Designing a nanobody against dCTP deaminase

An aspartate in a surface loop, with a lysine next door, marks this site on a bacterial dUMP-forming dCTP deaminase. The binder is a nanobody, numbered sequentially along its chain. Structures here are predictions, and each edit's effect is judged from the modelled interface, not measured.

Target sequence: MILSGKEIKKQVIKGSIAIDPFSDDQINPNSYNLRLHPDLLVYDNDVLDMREKNSASPLAIPENGLLLEPHKLYLGRTVERTSTDKYVPMLEGRSSVGRLGLFIHITAGFGDIGFDGFWTLEIFCVQPIRIYSGLEICQIFYHTIDGDFDLYRSKKYQSNKGVQPSMLYKDFEK

Starting nanobody: DVQLVESGGGLVQPGGSLRLSCAASESNYVRGNMAWYRQGPGEQRELVAVIYIKDWTKYADSVKGRFTISRDNAKNMVYLLMSNLRPEDTAVYYCNRPDEEPWGQGTQVTVSS

Backbone model:
């Protein structure tokens, strides 16, 4: 079952869900909007290799906006840090953002229980678009879970304090 | 069933300090999100402090700067260090995972001159 926006707020007040910072203005009927932090990463090379640690460089969104280029991957993160050891967190895009050709690919958007941190966002656009930090770029929603479970244990992305590049190369190490 | 035993309460003068302890019966129980709540006479239970899995903390505005939540995973213990206590802090204090049952008996803190 999915928590309503009112229930999300109730659980934040009770402490079972952390969303920090939290604002009532970001609550939807059955989700909560998350904002884009100004810190981005871009990969340094045009060709990425899944077997390699691909280097990436920081790129900040300035106050007057950043013009994104099509055919380029931008890694961003949410402003909000989230945590829960009770509910399954999930991210989805927003239709108003997608209708401008700005796509957020959230392959890790099906989060594990026990995830604690900022969400990395894979950002791409179909035509040049100016973006601004603080945009409510995606939304989080929470499922109840049935049965016993272990807390989130993956070390690749467990302890992040900022934007994280891919660590897929570690799957090829023996 | 996990058992949670709160201790360290007592009578203290305004401006004083107390350290509350919470012992959990199951190994590794306190590695999850842990919280302290309090309930004053005729009031609903309210969140006081939370310590999250990666040890970041949040506090109710009424206790911020005066209370510190911490834990010792090896001892399976959670703590609440309360300093500069005020009469308004008088309550029964409970520890638990956020919004979980059952609750322990709690420990009484009374701040009175």
């Amino acid at each position: 079952m999915i928590l309503s926006g009112k229930e999300i707020k109730k659980q934040v007040i009770k402490g079972s869900i952390a969303i920090d910072p939290f604002s009532d203005d970001q609550i939807n009927p059955n989700s909560y909007n998350l904002r884009l932090h100004p810190d981005l990463l871009v990969y340094d090379n045009d060709v990425l290799d899944m077997r390699e640690k691909n280097s990436a460089s920081p790129l900040a969104i300035p106050e007057n906006g950043l013009l994104l280029e099509p055919h380029k991957l931008y890694l961003g993160r949410t402003v909000e840090r989230t945590s829960t050891d009770k509910y399954v967190p999930m991210l989805e895009g927003r239709s108003s953002v997608g209708r401008l050709g700005l796509f957020i690919h959230i392959t890790a958007g099906f989060g594990d229980i026990g995830f604690d941190g900022f969400w990395t966002l894979e950002i791409f656009c179909v035509q040049p678009i100016r973006i601004y930090s603080g945009l409510e770029i995606c939304q989080i929603f929470y499922h109840t879970i049935d049965g016993d479970f272990d807390l989130y244990r993956s070390k690749k992305y467990q302890s992040n304090k900022g934007v994280q590049p891919s660590m897929l190369y570690k799957d090829f190490e023996k | 069933d996990v058992q949670l035993v709160e201790s360290g309460g007592g009578l203290v003068q305004p401006g004083g300090s107390l350290r509350l302890s919470c012992a959990a019966s199951e190994s590794n129980y306190v590695r999850g999100n842990m919280a302290w709540y309090r309930q004053g006479p005729g009031e609903q239970r309210e969140l006081v402090a939370v310590i999250y899995i990666k040890d970041w903390t949040k506090y109710a505005d009424s206790v911020k700067g005066r209370f510190t939540i911490s834990r010792d995973n090896a001892k399976n213990m959670v703590y609440l260090l309360m300093s500069n206590l005020r009469p308004e802090d008088t309550a029964v204090y409970y520890c638990n995972r956020p919004d979980e049952e059952p609750w322990g008996q709690g420990t009484q803190v009374t701040v009175s001159s």

That aspartate is the target's D85. Nearby lie K14 at a helix end, the G15–S16 loop, and strands bearing A18, D20, S83 and D116. Edits always name binder residues, and each variant is built on the running best.

What does N33E do in CDR1? Computed binding goes down sharply. N33 lies against the target's D85 and hydrogen-bonds to it through the backbone. The variant has no reliable pose, but repulsion between neighboring carboxylates is a plausible cause.

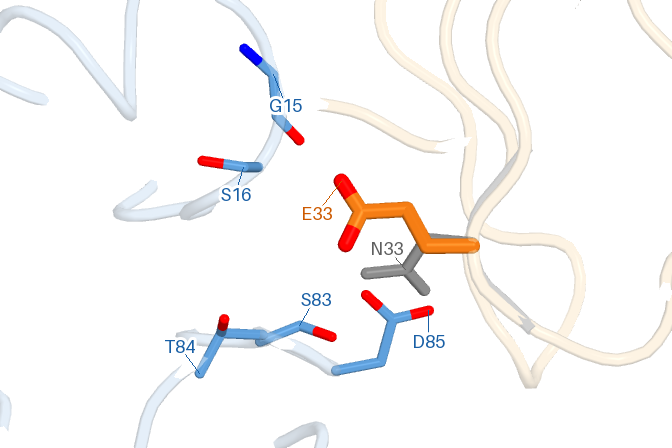
N33E laid onto the earlier pose near target S83, T84 and D85, with the old side chain gray, the new one orange and target residues blue. In every panel, a dashed line is a polar contact in that particular model; a bond that most other predictions lack is treated as absent in the text.

How do R97M and P98E fare together in CDR3? The pair is predicted to be very harmful. R97 grazes the target's D85, and P98 rests on G15 and S16. With no dependable pose afterward, neither edit can be singled out.

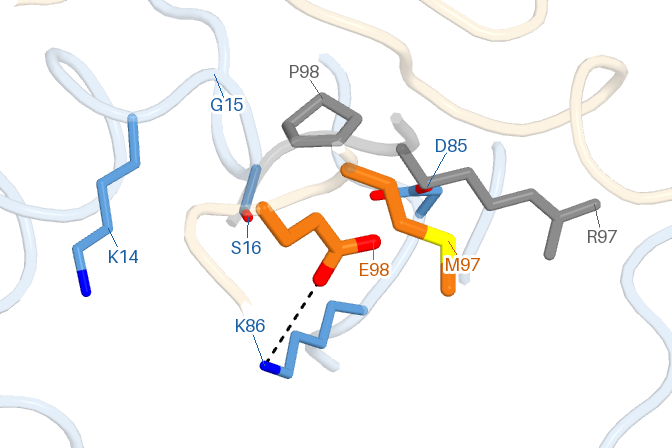
R97M and P98E near target G15, S16, D85 and K86.

What about K54Y in CDR2? It underperforms in silico. K54 touches the target's D116, Q158 and S159, with a backbone hydrogen bond to D116. The tyrosine variant cannot be placed confidently, leaving the cause unclear.

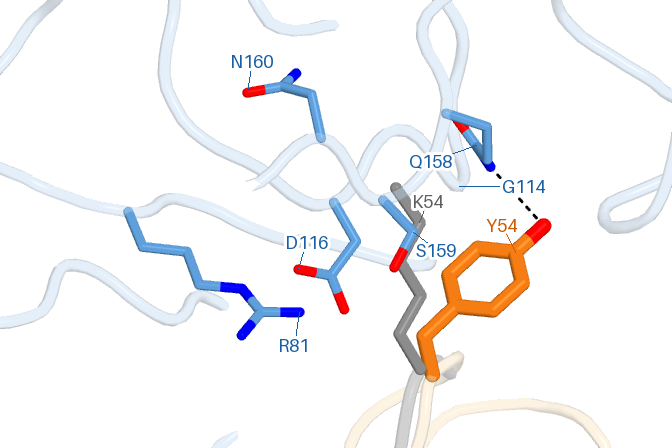
K54Y near target D116, Q158 and S159.

What happens with N33T and I53V? Together they are computed to be strongly favorable, and this becomes the running best. T33 keeps the backbone bond to the target's D85 and adds a side-chain bond, a natural role for a hydroxyl. Position 53 trades G114 for D85 and L151. Binder Y52 gains a hydrogen bond to the G15 backbone and contact with S83, while binder W56 leaves D116 and reaches T82. The two edits share the credit.

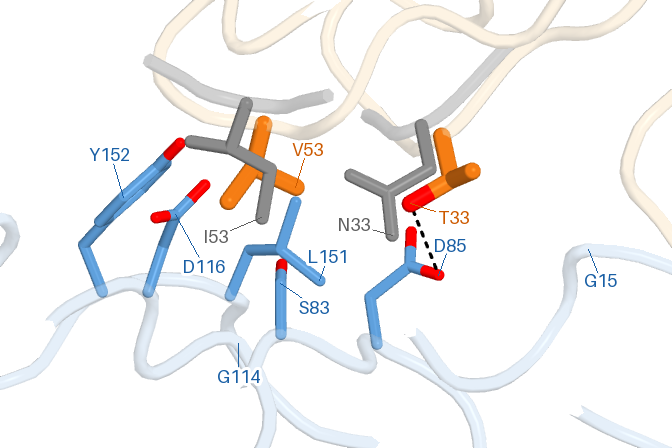
N33T and I53V near target D85, G114 and L151.

How does Y52Q fare in CDR2? Computed binding goes down steeply, and no trustworthy pose remains. Y52 covers the target's G15, A18 and S83 while bonding to the G15 backbone. Glutamine can hydrogen-bond too, but probably cannot replace the ring's broad surface.

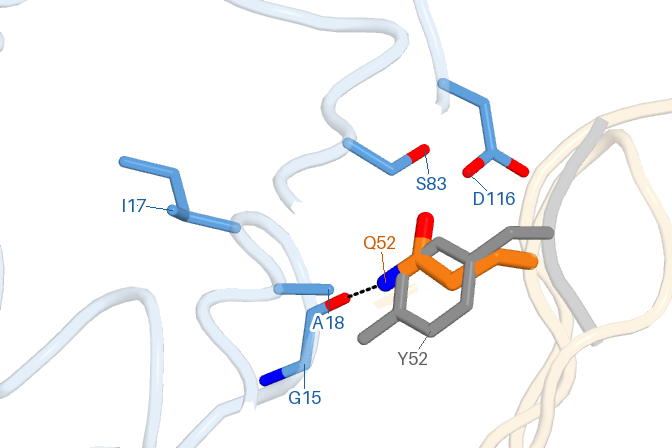
Y52Q near target G15, A18 and S83.

What do R31V in CDR1 and Y52F do? The combination is computed to be unfavorable. Position 31 hardly reaches the target with either side chain. F52 stays on the target's A18 and S83 but loses G15, and binder K54 loses Q158. The missing hydroxyl is a likely cause, though the edits are not separated.

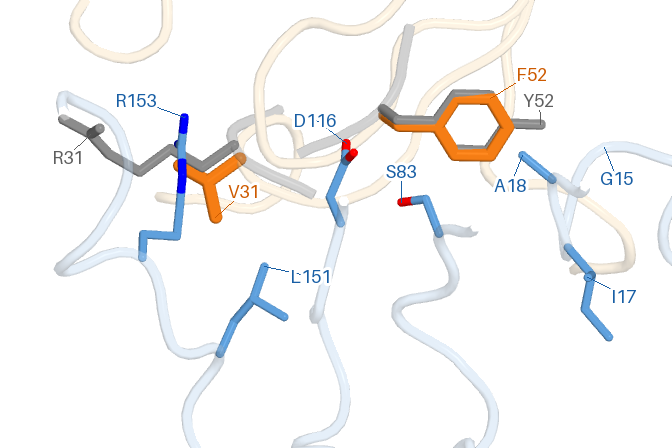
R31V and Y52F near target G15, A18, S83 and R153.

What is the effect of P98L? It underperforms badly in silico, with no convincing pose. Proline fits against the target's G15 and S16, and a larger, purely hydrophobic side chain may suit that polar loop poorly.

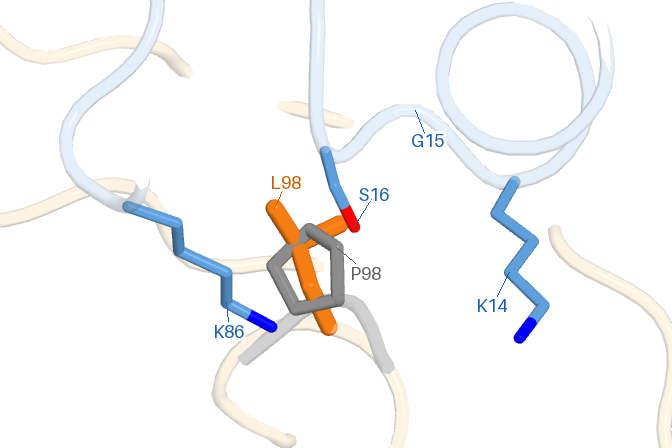
P98L near target G15, S16 and K86.

And D99F, also in CDR3? This edit is predicted to be very harmful. D99 forms salt bridges with the target's K14 and K86, a hydrogen bond to Q11 and a backbone bond to K86. Phenylalanine retains only packing against K14, and binder E100 also loses its bridge to K86. These lysines appear to favor an acidic partner.

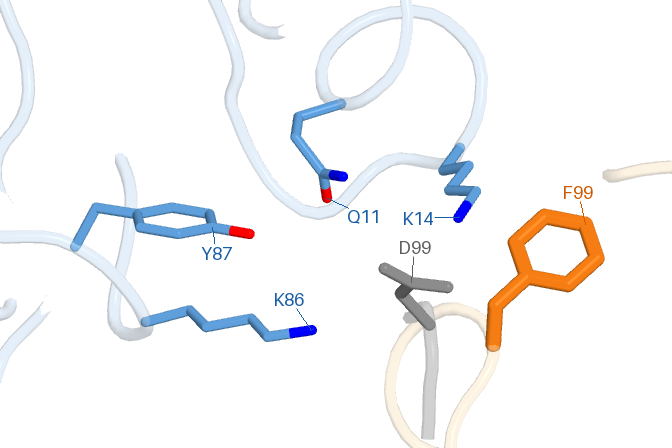
D99F near target Q11, K14 and K86.

What comes of Y52K with E100Y in CDR3? Computed binding goes down a long way. The edits remove the ring lying on the target's A18 and S83 and the acid paired with K86. The pose is too uncertain to apportion the loss.

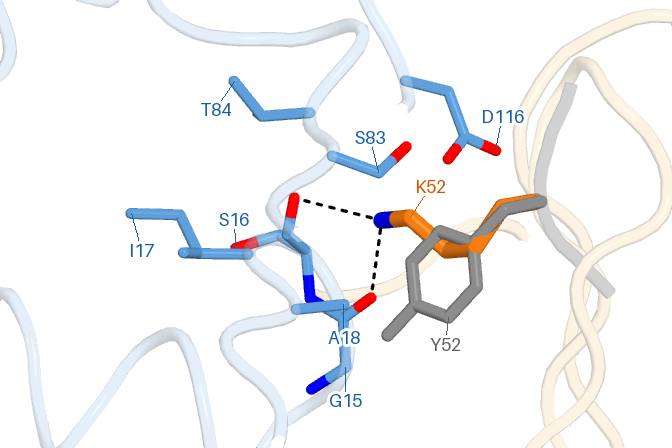
Y52K near target G15, A18 and S83.

How does T33I with E100Y compare? This pair is computed to be strongly unfavorable. I33 touches the target's T84 and D85 and keeps the backbone bond, but has no hydroxyl to offer D85. Y100 leans on K86 without a salt bridge. Binder V53 loses D85, and W56 shifts back toward D116. Either edit could be responsible.

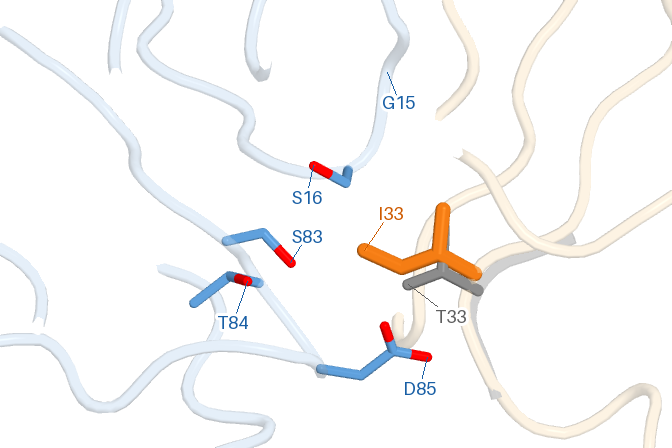
T33I near target S83, T84 and D85.

What does R31Q do? It is predicted to be harmless, ranking about level with the running best, and is not kept. Arginine brushes the target's Y152 and glutamine brushes L151, so this position seems peripheral.

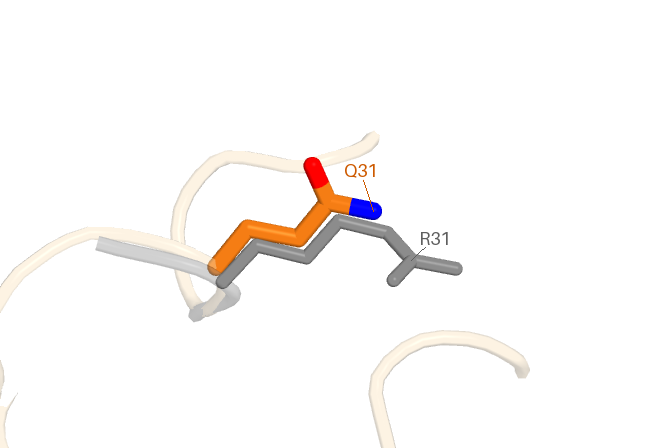
R31Q, with no target residue close enough to be drawn.

How does K54Y fare alongside T33 and V53? It outperforms the running best in silico and is carried forward. Like lysine, tyrosine contacts the target's D116 and Q158, and it also reaches R153, where a ring may be more welcome than another positive charge. The same edit hurt the starting design, so its value seems to depend on how the neighboring residues seat the loop.

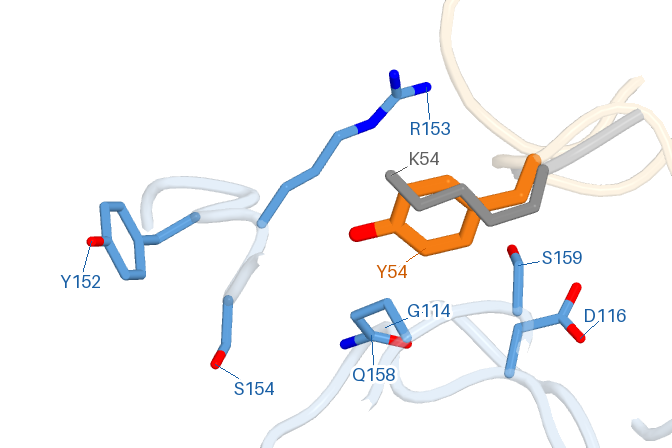
K54Y near target D116, R153 and Q158.

What about P98N? It is predicted to be helpful and joins the running best. Where proline rested on the target's G15 and S16, asparagine makes backbone hydrogen bonds with S16 and K86 and a side-chain bond to D85. Binder R97 now forms a salt bridge with D85, and framework L47 meets K14, although D99 gives up Q11 and K86. Since leucine did poorly here, the gain probably comes from a small polar side chain as well as a freer backbone.

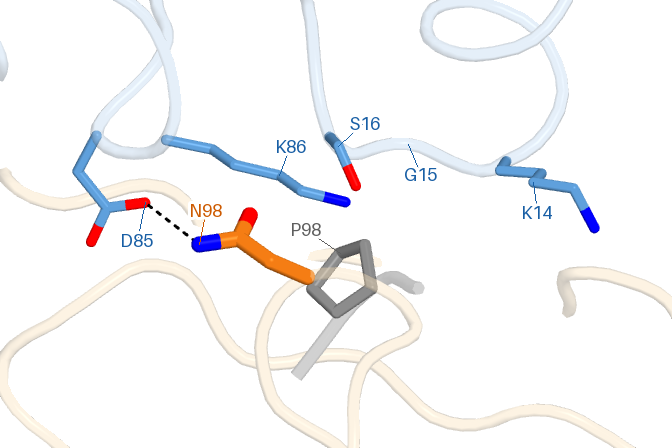
P98N near target S16, D85 and K86.

What follows from the reversion T33N? Computed binding goes down. Asparagine still bonds to the target's D85 through both backbone and side chain, but binder N98 loses its backbone bond to K86. Threonine may simply fit better beside CDR3. This variant isolates its advantage, at least in this background.

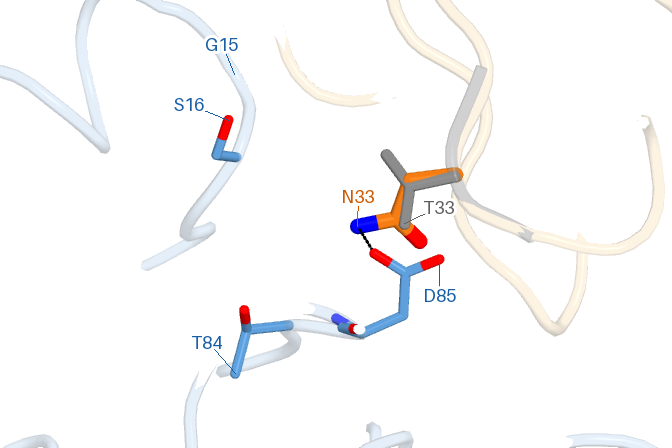
T33N near target T84 and D85.

What does E100I do? Computed binding is about unchanged, and the edit is not kept. Glutamate's salt bridge to the target's K86 gives way to a glancing contact, so that bridge appears dispensable here.

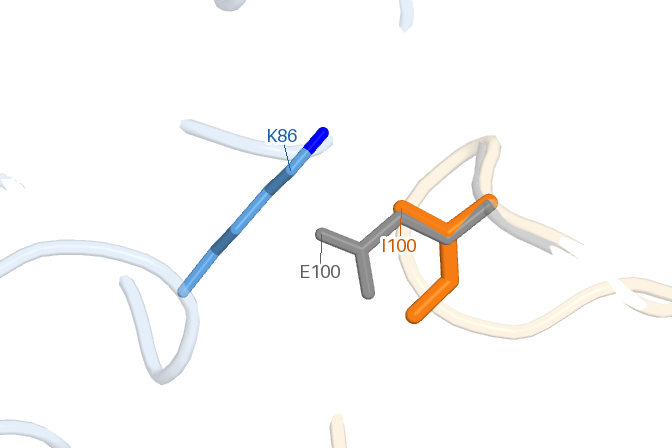
E100I near target K86.

The best design overall carries N33T, I53V, K54Y and P98N. It far outperforms the start in silico, and its interface is predicted with confidence.

Final nanobody: DVQLVESGGGLVQPGGSLRLSCAASESNYVRGTMAWYRQGPGEQRELVAVIYVYDWTKYADSVKGRFTISRDNAKNMVYLLMSNLRPEDTAVYYCNRNDEEPWGQGTQVTVSS

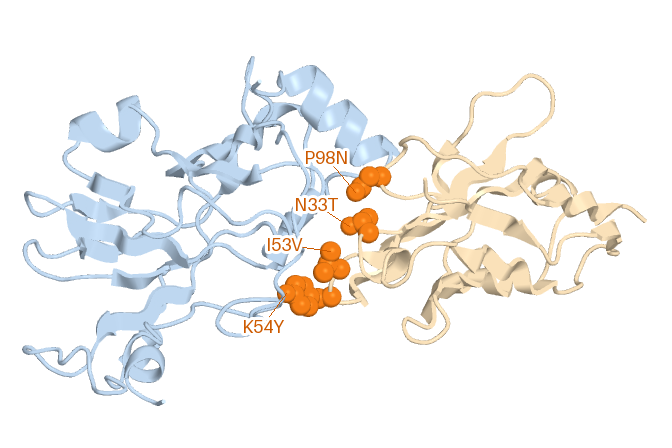
The final complex, with the target pale blue, the binder pale orange and side chains that differ from the start as orange spheres.

The predictions favor surrounding the target's D85 with compact hydrogen-bonding residues, threonine at binder position 33 and asparagine at 98, supported by V53 and R97. They favor tyrosine at 52, with its ring over A18 and S83 and its hydroxyl at G15, and an acid at 99 facing K14. Tyrosine at 54 suits D116, R153 and Q158, but helped only with T33 and V53 present. Binder Y37, W56 and K58 contact K14, the A18 strand and D20 respectively, though no edit tests them.

Binder positions 31 and 100 look tolerant, accepting glutamine and isoleucine respectively. The predictions argue against an acid at 33, losing the tyrosine at 52, and large hydrophobic side chains at 98 or 99.